Substitutions in a nanobody against a LysR family regulator

The target, an Asgard group LysR family transcriptional regulator (possibly one domain of it): MSSSDEVLAKVAPEWKLWLEYDGEYVFGPGAYAILKSIDEEGTITAGAAALDMSYRYAWGIVKDIEKKLGVRILETYRGGNVGGGGAKITPEGRKLMNLFAAAKNKLESATADFRNES

The starting nanobody: QVQLVESGGGLVQPGGSLRLSCAASGFTLINGAVGWFRQDPGKEREFVAALSAYGVTTAYADSVKGRFTISRDNAKNTLYLQMNNPKPEDTAVYYCARSNSENLAYRPALYDYWGQGTQVTVSS

A model of the two together, with the target as the first chain:
């Protein structure tokens, strides 16, 4: 072992973050990514493709969240224009995304100072 | 197996703009924290900007806030640093880095994979 100080300098607190409702997992990094991608691309198909996911997988995650929460987080619609149909994040979906990001930011800030002080 | 290759460095005038790219191979970028660091000759690597996995959170060094933007193109598996209004103090070798953690990190020691770097020179 060339230096225990070098090894210990790489040790850091780690954690995972998810949101729960009634003791059940409902929202995590994957759900955030899916909703963000759909928001940017305008359709579930394009949003899933941008993440190298199948439509079925992305849709399933959204529907599971909606089932557990009893609210809609994604609105879908049919159009006669190019693209056929679309999807938009609901206000409830937006609130979940914002809560997750804000909580993650706070945890990252809290753990950042762990190593900045000598 | 994991490779990060920076490009887009060069000479830029103050007040101009430059975009750095970091192409990843051997893995997808979206599921880990990624960042940009820079290094002056004879100094330690300095944090510039980072994204957590899936872009949930973003952080910038105070010296670059409002001027630099970190972003990721998932389809191209490529990380970017858009450098607007660069100053002579921004002259450095810029490195992209990837952590095995999903969580954002500021210290170079917490990043597991590094590119070889690209020189950015801001004329004085």
């Amino acid at each position: 072992m060339s230096s225990s100080d070098e090894v210990l300098a790489k040790v850091a607190p780690e954690w995972k973050l998810w949101l729960e409702y009634d003791g059940e997992y409902v929202f995590g990094p994957g759900a955030y990514a899916i909703l963000k991608s759909i928001d940017e691309e305008g359709t579930i198909t394009a949003g899933a493709a941008a993440l190298d996911m199948s439509y079925r997988y992305a849709w399933g995650i959204v529907k599971d969240i909606e089932k557990k929460l009893g609210v809609r987080i994604l609105e879908t619609y049919r159009g006669g224009n190019v693209g056929g149909g679309g999807a938009k994040i609901t206000p409830e979906g937006r609130k979940l995304m914002n809560l997750f990001a804000a909580a993650k930011n706070k945890l990252e800030s809290a753990t950042a100072d762990f190593r900045n002080e000598s | 197996q994991v490779q990060l290759v920076e490009s887009g460095g060069g000479l830029v005038q103050p007040g101009g703009s430059l975009r750095l790219s970091c192409a990843a191979s051997g893995f997808t970028l979206i599921n880990g924290a990624v960042g940009w660091f820079r290094q002056d000759p004879g100094k330690e690597r300095e944090f510039v900007a980072a994204l957590s996995a899936y872009g949930v959170t973003t952080a910038y060094a105070d010296s670059v806030k409002g001027r630099f933007t970190i972003s990721r193109d998932n389809a191209k598996n490529t990380l970017y640093l858009q450098m607007n209004n660069p100053k002579p103090e921004d002259t450095a070798v810029y490195y992209c880095a990837r952590s095995n953690s999903e969580n954002l990190a500021y210290r170079p020691a917490l990043y597991d994979y590094w590119g070889q770097g690209t020189q950015v020179t801001v004329s004085s």

The target site includes helical residues such as Pro29, Tyr32, Lys36 and the stretch from Phe100 to Glu108, with loops around Glu14 and Ala112. The nanobody faces it with its CDR2 and CDR3 loops. Numbering is sequential along each chain, not by an antibody scheme.

Nothing here is measured in a lab: every structure and outcome is a computer prediction. Each candidate carries substitutions in the nanobody and is compared with the parent sequence, the best design so far.

Problem: What does Arg107Ser do in CDR3?

Solution: It underperforms in silico. Arginine hydrogen-bonds to the backbone of target Ala9, despite lying near the like-charged target Arg115. Serine instead makes a backbone hydrogen bond to target Asn116, and binder Leu110 loses its packing on target Lys10. Arginine's reach seems worth the repulsion.

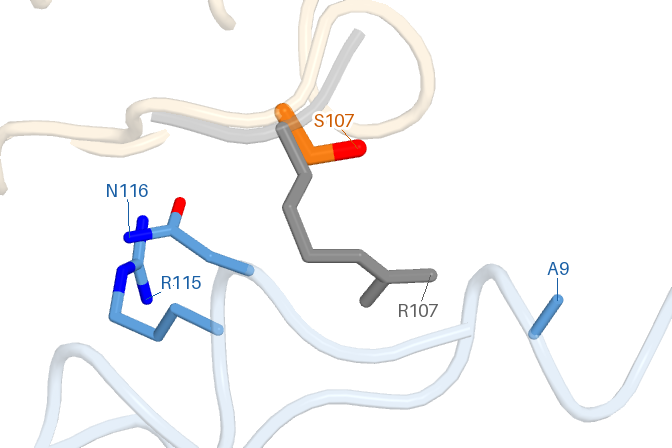
Arg107Ser near target Ala9, Arg115 and Asn116, with the old side chain gray, the new one orange and target residues blue. Dashes in these pictures mark polar contacts in a single prediction; only those that persist from model to model count as bonds in the text.

Problem: How does Ser101Asp + Glu102Asp + Leu110His, all in CDR3, fare?

Solution: It is computed to be highly unfavorable, with no reliable pose. In the parent, Ser101 hydrogen-bonds to target Glu14, Glu102 lies at the fringe, and Leu110 rests on target Lys10 and Ala12. An aspartate might repel that glutamate, but no substitution is isolated.

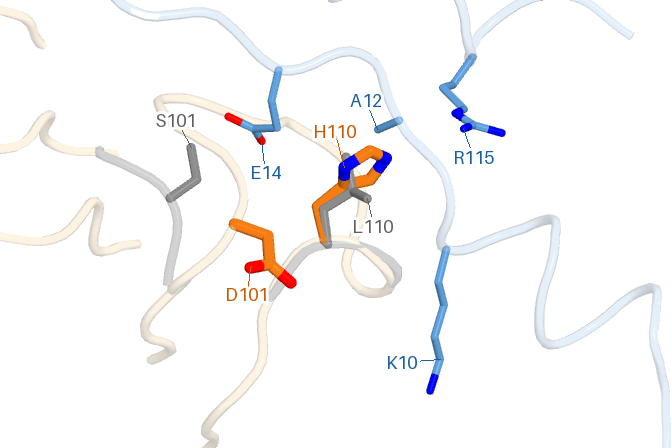
Leu110His and Ser101Asp laid onto the parent's pose, with target Lys10, Ala12, Glu14 and Arg115.

Problem: What follows from Thr57Pro in CDR2?

Solution: It is predicted to destabilize the complex greatly. Threonine packs against target Lys104, Asn105 and Glu108 and hydrogen-bonds to the last. Proline, with no hydrogen to donate, loses that bond and the contact with target Lys104. Binder Val56 and Asn103 also lose contacts, and new CDR3 bonds to target Arg115 evidently do not compensate.

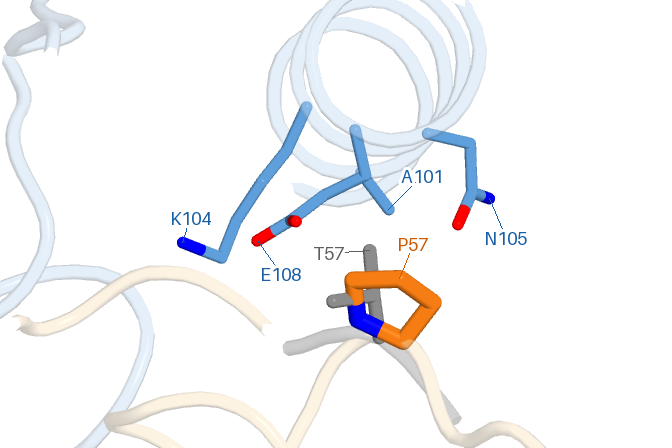
Thr57Pro with target Ala101, Lys104, Asn105 and Glu108.

Problem: How does Gly55Asp + Val56Ile + Ala109Asp, spanning both loops, compare?

Solution: It outperforms in silico and becomes the parent sequence. Isoleucine keeps valine's packing on target Tyr32, Phe100, Ala101 and Lys104 and also reaches target Pro29, which binder Tyr54 releases. The aspartates only graze target Lys36 and Lys10. Fuller packing and complementary charge are both plausible causes, and cannot be separated here.

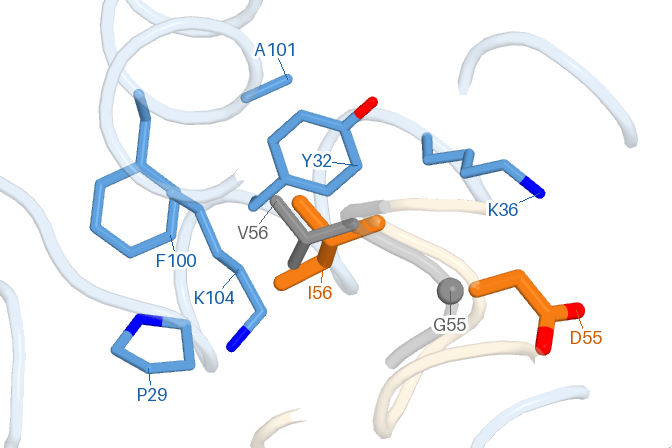
Val56Ile and Gly55Asp with target Pro29, Tyr32, Lys36 and Phe100.

Problem: What is the effect of Leu104Ile in CDR3?

Solution: It is computed to be about neutral, so the parent stays. Both isomers pack on target Glu108 and hydrogen-bond to it through their backbone, which probably makes the branching unimportant.

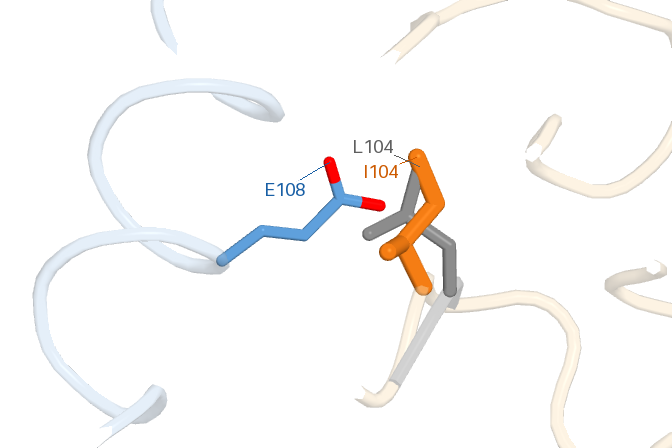
Leu104Ile beside target Glu108.

Problem: What does Ala105Lys do in CDR3?

Solution: It is predicted to stabilize the complex and is carried forward. Alanine has no lasting contact with the target, whereas the long, positive lysine forms a salt bridge with target Glu14, the likely source of the gain.

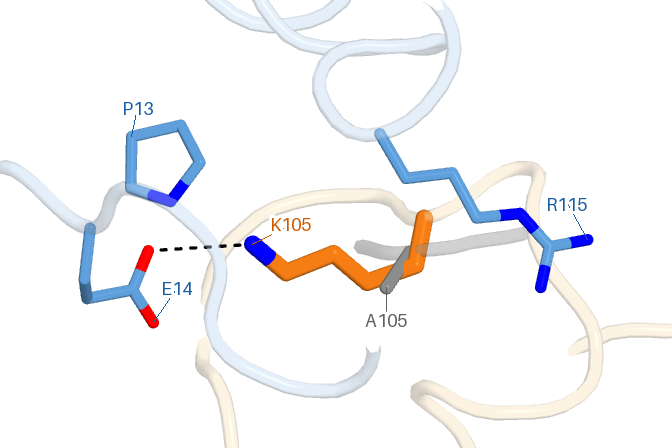
Ala105Lys with target Pro13, Glu14 and Arg115.

Problem: How does Thr57Phe + Leu110Val fare?

Solution: This candidate underperforms badly in silico and has no dependable pose. Phenylalanine is much bulkier than threonine and lacks the hydroxyl that bonds to target Glu108, while valine shortens the side chain resting on target Ala12. Either could contribute.

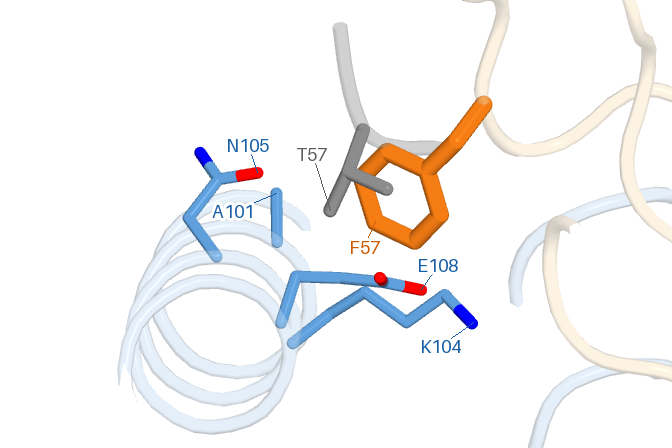
Thr57Phe with target Ala101, Lys104, Asn105 and Glu108.

Problem: What about Asp55Glu + Thr57Ile, both in CDR2?

Solution: The pair is computed to be strongly unfavorable. In the current parent, Asp55 forms a salt bridge with target Lys36, and glutamate preserves it. Isoleucine keeps most of threonine's packing but loses target Ala101 and the hydrogen bond to target Glu108. That makes position 57 the likelier cause, without proving it.

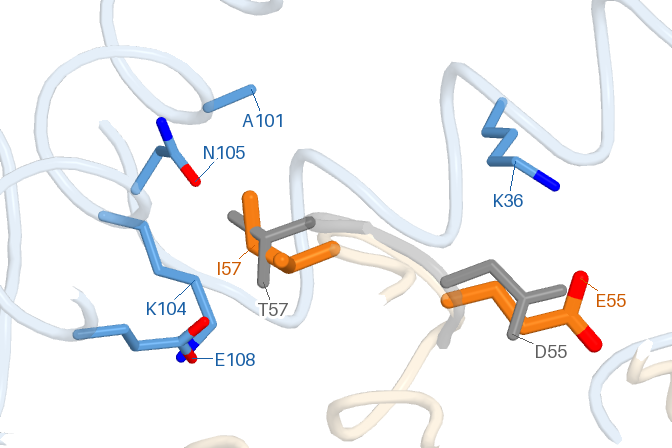
Thr57Ile and Asp55Glu with target Lys36, Lys104 and Glu108.

Problem: What results from Ile56Leu + Ser101Asp + Asp109Gly?

Solution: Severe destabilization is predicted, and no trustworthy pose emerges. Leucine reshapes the side chain lying against target Tyr32 and Phe100, aspartate again replaces a hydrogen-bond partner of target Glu14, and glycine removes a peripheral charge. Their shares are unknown.

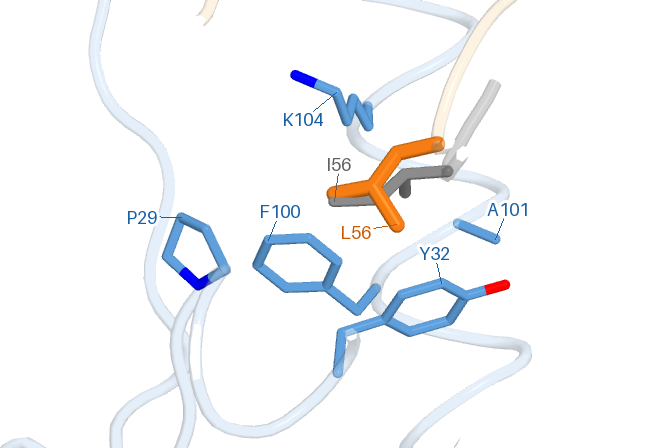
Ile56Leu with target Pro29, Tyr32, Phe100, Ala101 and Lys104.

Problem: How does Asn103Asp + Leu104Ile in CDR3 compare?

Solution: It underperforms by a wide margin in silico. Asparagine hydrogen-bonds to target Glu14, Lys104 and the backbone of Trp15. Aspartate gains a salt bridge with that lysine but gives up the other bonds and puts negative charge near target Glu14 and Glu108. Since Leu104Ile was neutral earlier and keeps its contacts, the aspartate is probably responsible.

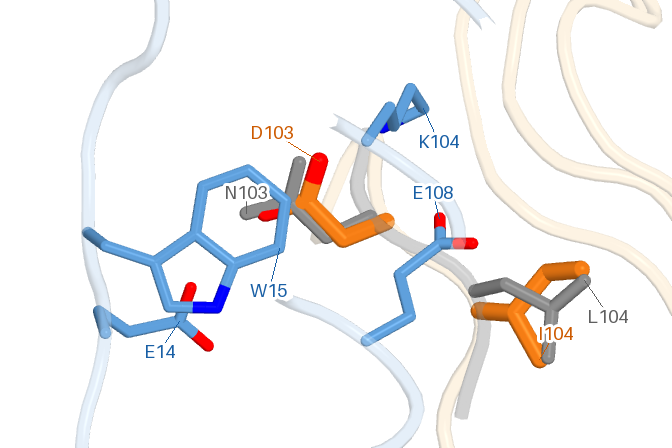
Asn103Asp and Leu104Ile with target Glu14, Trp15, Lys104 and Glu108.

Problem: What does Ser52Gly do in CDR2?

Solution: It is computed to be unfavorable. Serine only brushes target Lys104 and Glu108, and glycine makes no steady contact. So small a loss hardly explains the result; added loop flexibility may matter.

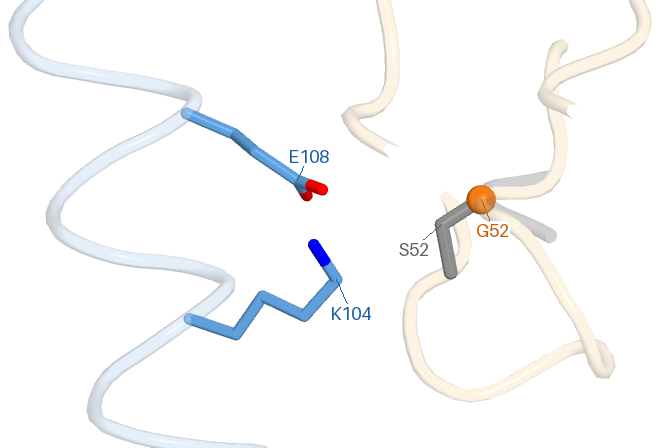
Ser52Gly near target Lys104 and Glu108.

Problem: What is the effect of Ile56Tyr in CDR2?

Solution: It is predicted to destabilize the complex sharply, leaving no credible pose. Isoleucine sits among target Pro29, Tyr32, Phe100, Ala101 and Lys104, a largely nonpolar pocket that is probably too tight for a phenol ring.

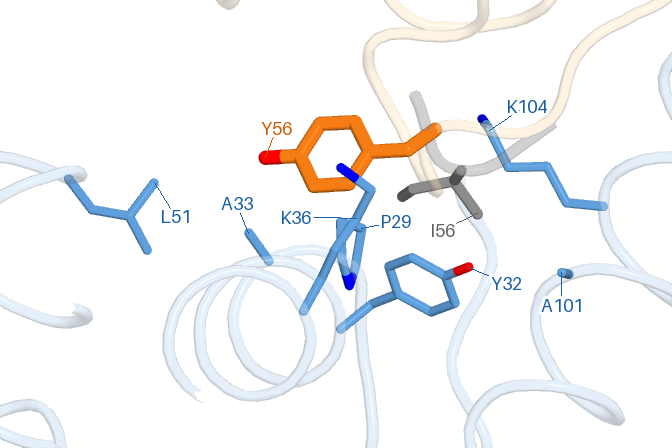
Ile56Tyr laid onto the parent's pose, with target Pro29, Tyr32, Ala33, Lys36 and Leu51.

Problem: How does Asp55Ile + Arg107Ser + Asp109Pro fare?

Solution: The candidate greatly underperforms in silico, and its pose shifts. Isoleucine trades the salt bridge with target Lys36 for packing on target Tyr32, Phe100 and Lys104. Serine loses the bond to target Ala9, proline stays peripheral, and binder framework residue Asn74 loses its bond to the backbone of target Ala50. Arg107Ser was unfavorable alone, but may be only part of this larger drop.

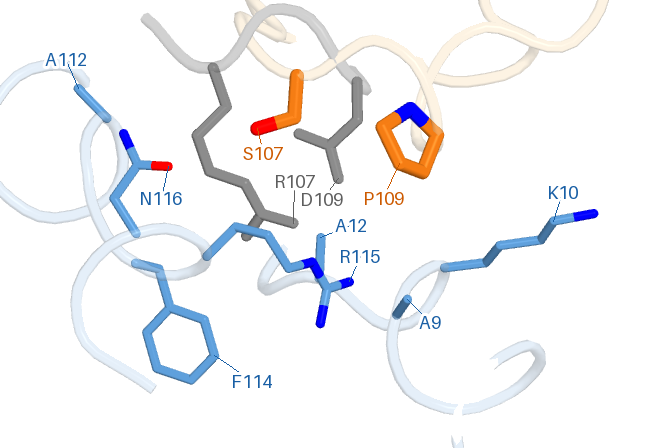
Arg107Ser and Asp109Pro with target Ala9, Lys10, Ala12 and Arg115.

Problem: What follows from Asn103Phe in CDR3?

Solution: It is computed to be very unfavorable, and the pose is uncertain. A phenyl ring cannot reproduce asparagine's hydrogen bonds to target Glu14, Trp15 and Lys104. Together with the aspartate result, this suggests a need for a neutral side chain that both donates and accepts hydrogen bonds.

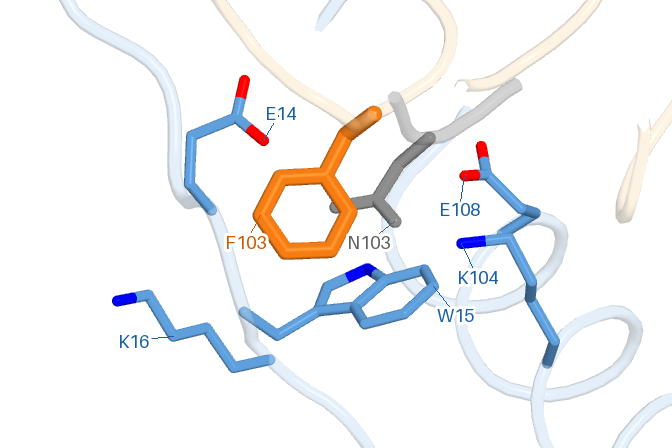
Asn103Phe with target Glu14, Trp15, Lys104 and Glu108.

Problem: What does Ile56Trp do in CDR2?

Solution: A large destabilization is predicted, with no reliable pose. Tryptophan is bigger still than tyrosine and presumably cannot fit where isoleucine packs against target Pro29, Tyr32 and Phe100.

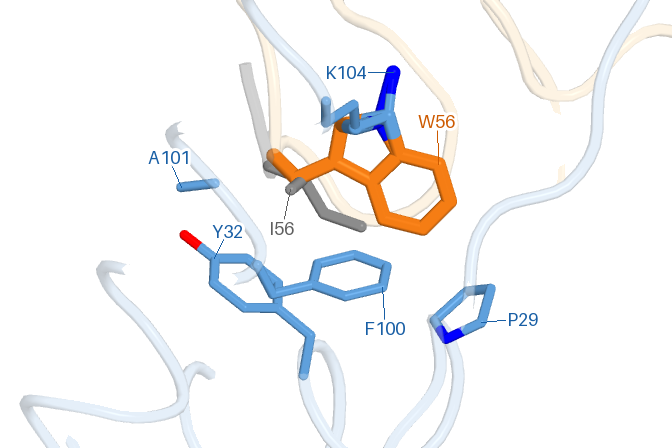
Ile56Trp with target Pro29, Tyr32, Phe100, Ala101 and Lys104.

Problem: How does Tyr54Arg + Thr57Ser + Tyr106Arg compare?

Solution: It underperforms heavily in silico. The arginines retain the tyrosines' packing on target Ala33 and Ala112, and binder Arg106 adds a backbone hydrogen bond to the latter. Serine keeps the bond to target Glu108 but loses threonine's packing, while binder Ile56 slips off target Phe100 and Ala101. Threonine's methyl may therefore matter too, though this candidate does not isolate it.

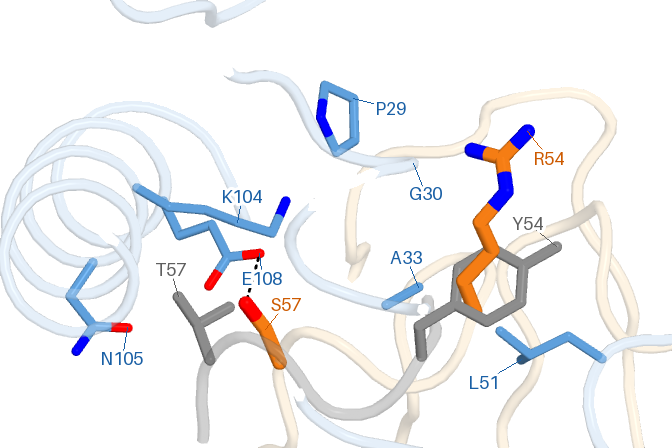
Thr57Ser and Tyr54Arg with target Ala33, Lys104, Asn105 and Glu108.

Problem: What about Ile56Met + Leu110Phe?

Solution: This pair is computed to be markedly unfavorable. Methionine keeps isoleucine's contacts except target Ala101, and phenylalanine rests on target Ala12 as leucine does. The contacts explain little; a flexible, unbranched side chain may fit the pocket less well, but either substitution could be responsible.

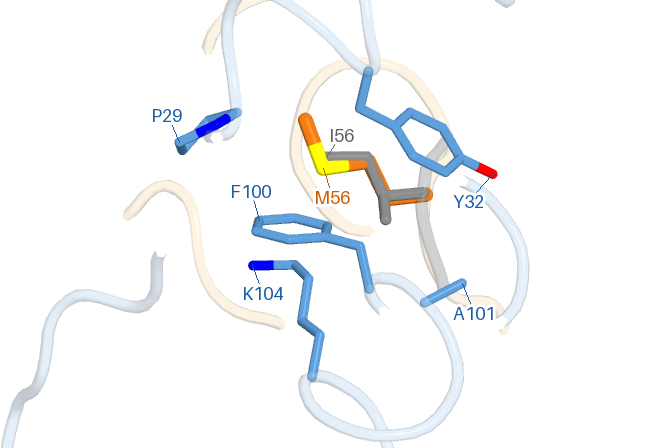
Ile56Met with target Pro29, Tyr32, Phe100, Ala101 and Lys104.

Problem: How does Leu104Ile + Tyr106Leu in CDR3 fare?

Solution: It outperforms the parent in silico and is carried forward. Binder Ile104 keeps its contacts with target Glu108. Leu106 packs on target Ala112, as tyrosine does, and adds packing on target Asp113 and a backbone-to-backbone hydrogen bond with target Ala112. Because Leu104Ile was neutral in an earlier parent, the smaller residue at 106 probably helps, perhaps by letting the backbones approach.

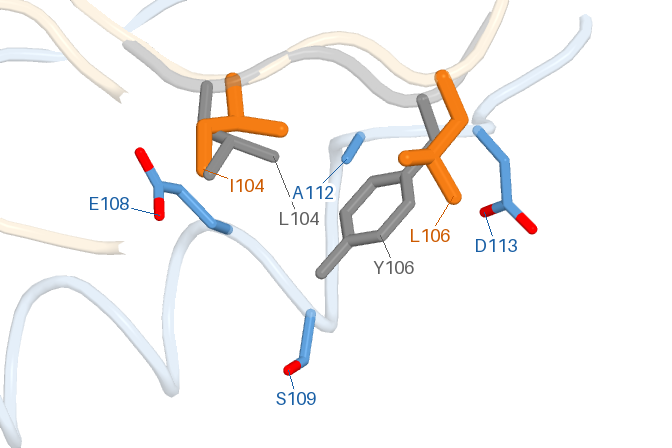
Tyr106Leu and Leu104Ile with target Glu108, Ser109, Ala112 and Asp113.

The best design overall: QVQLVESGGGLVQPGGSLRLSCAASGFTLINGAVGWFRQDPGKEREFVAALSAYDITTAYADSVKGRFTISRDNAKNTLYLQMNNPKPEDTAVYYCARSNSENIKLRPDLYDYWGQGTQVTVSS

It carries Gly55Asp + Val56Ile + Leu104Ile + Ala105Lys + Tyr106Leu + Ala109Asp. It far outperforms the starting nanobody in silico and its predicted interface is confident, though whether it really binds is unknown.

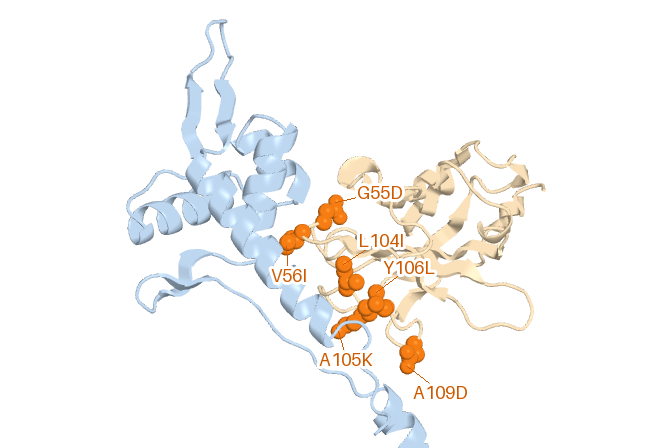
The final complex, with the target pale blue, the binder pale orange and side chains that differ from the start as orange spheres.

In CDR2, the predictions favor a compact, beta-branched side chain at binder position 56, with isoleucine filling the pocket by target Pro29, Tyr32 and Phe100. They favor threonine at 57, which both packs and hydrogen-bonds to target Glu108, and they retain serine at 52 and an aspartate at 55 facing target Lys36.

In CDR3, they favor hydrogen-bond donors and positive charge around target Glu14, supplied by binder Ser101, Asn103 and Lys105. Binder position 104 accepts leucine or isoleucine, 106 appears to suit leucine against target Ala112, and 107 prefers arginine to serine for reaching the backbone of target Ala9.

The predictions argue against aromatic rings at binder positions 56 and 103, acids at 101 or 103, and replacing Thr57. Candidates that change Leu110 also do poorly, although, as with position 101, the change always comes with other substitutions.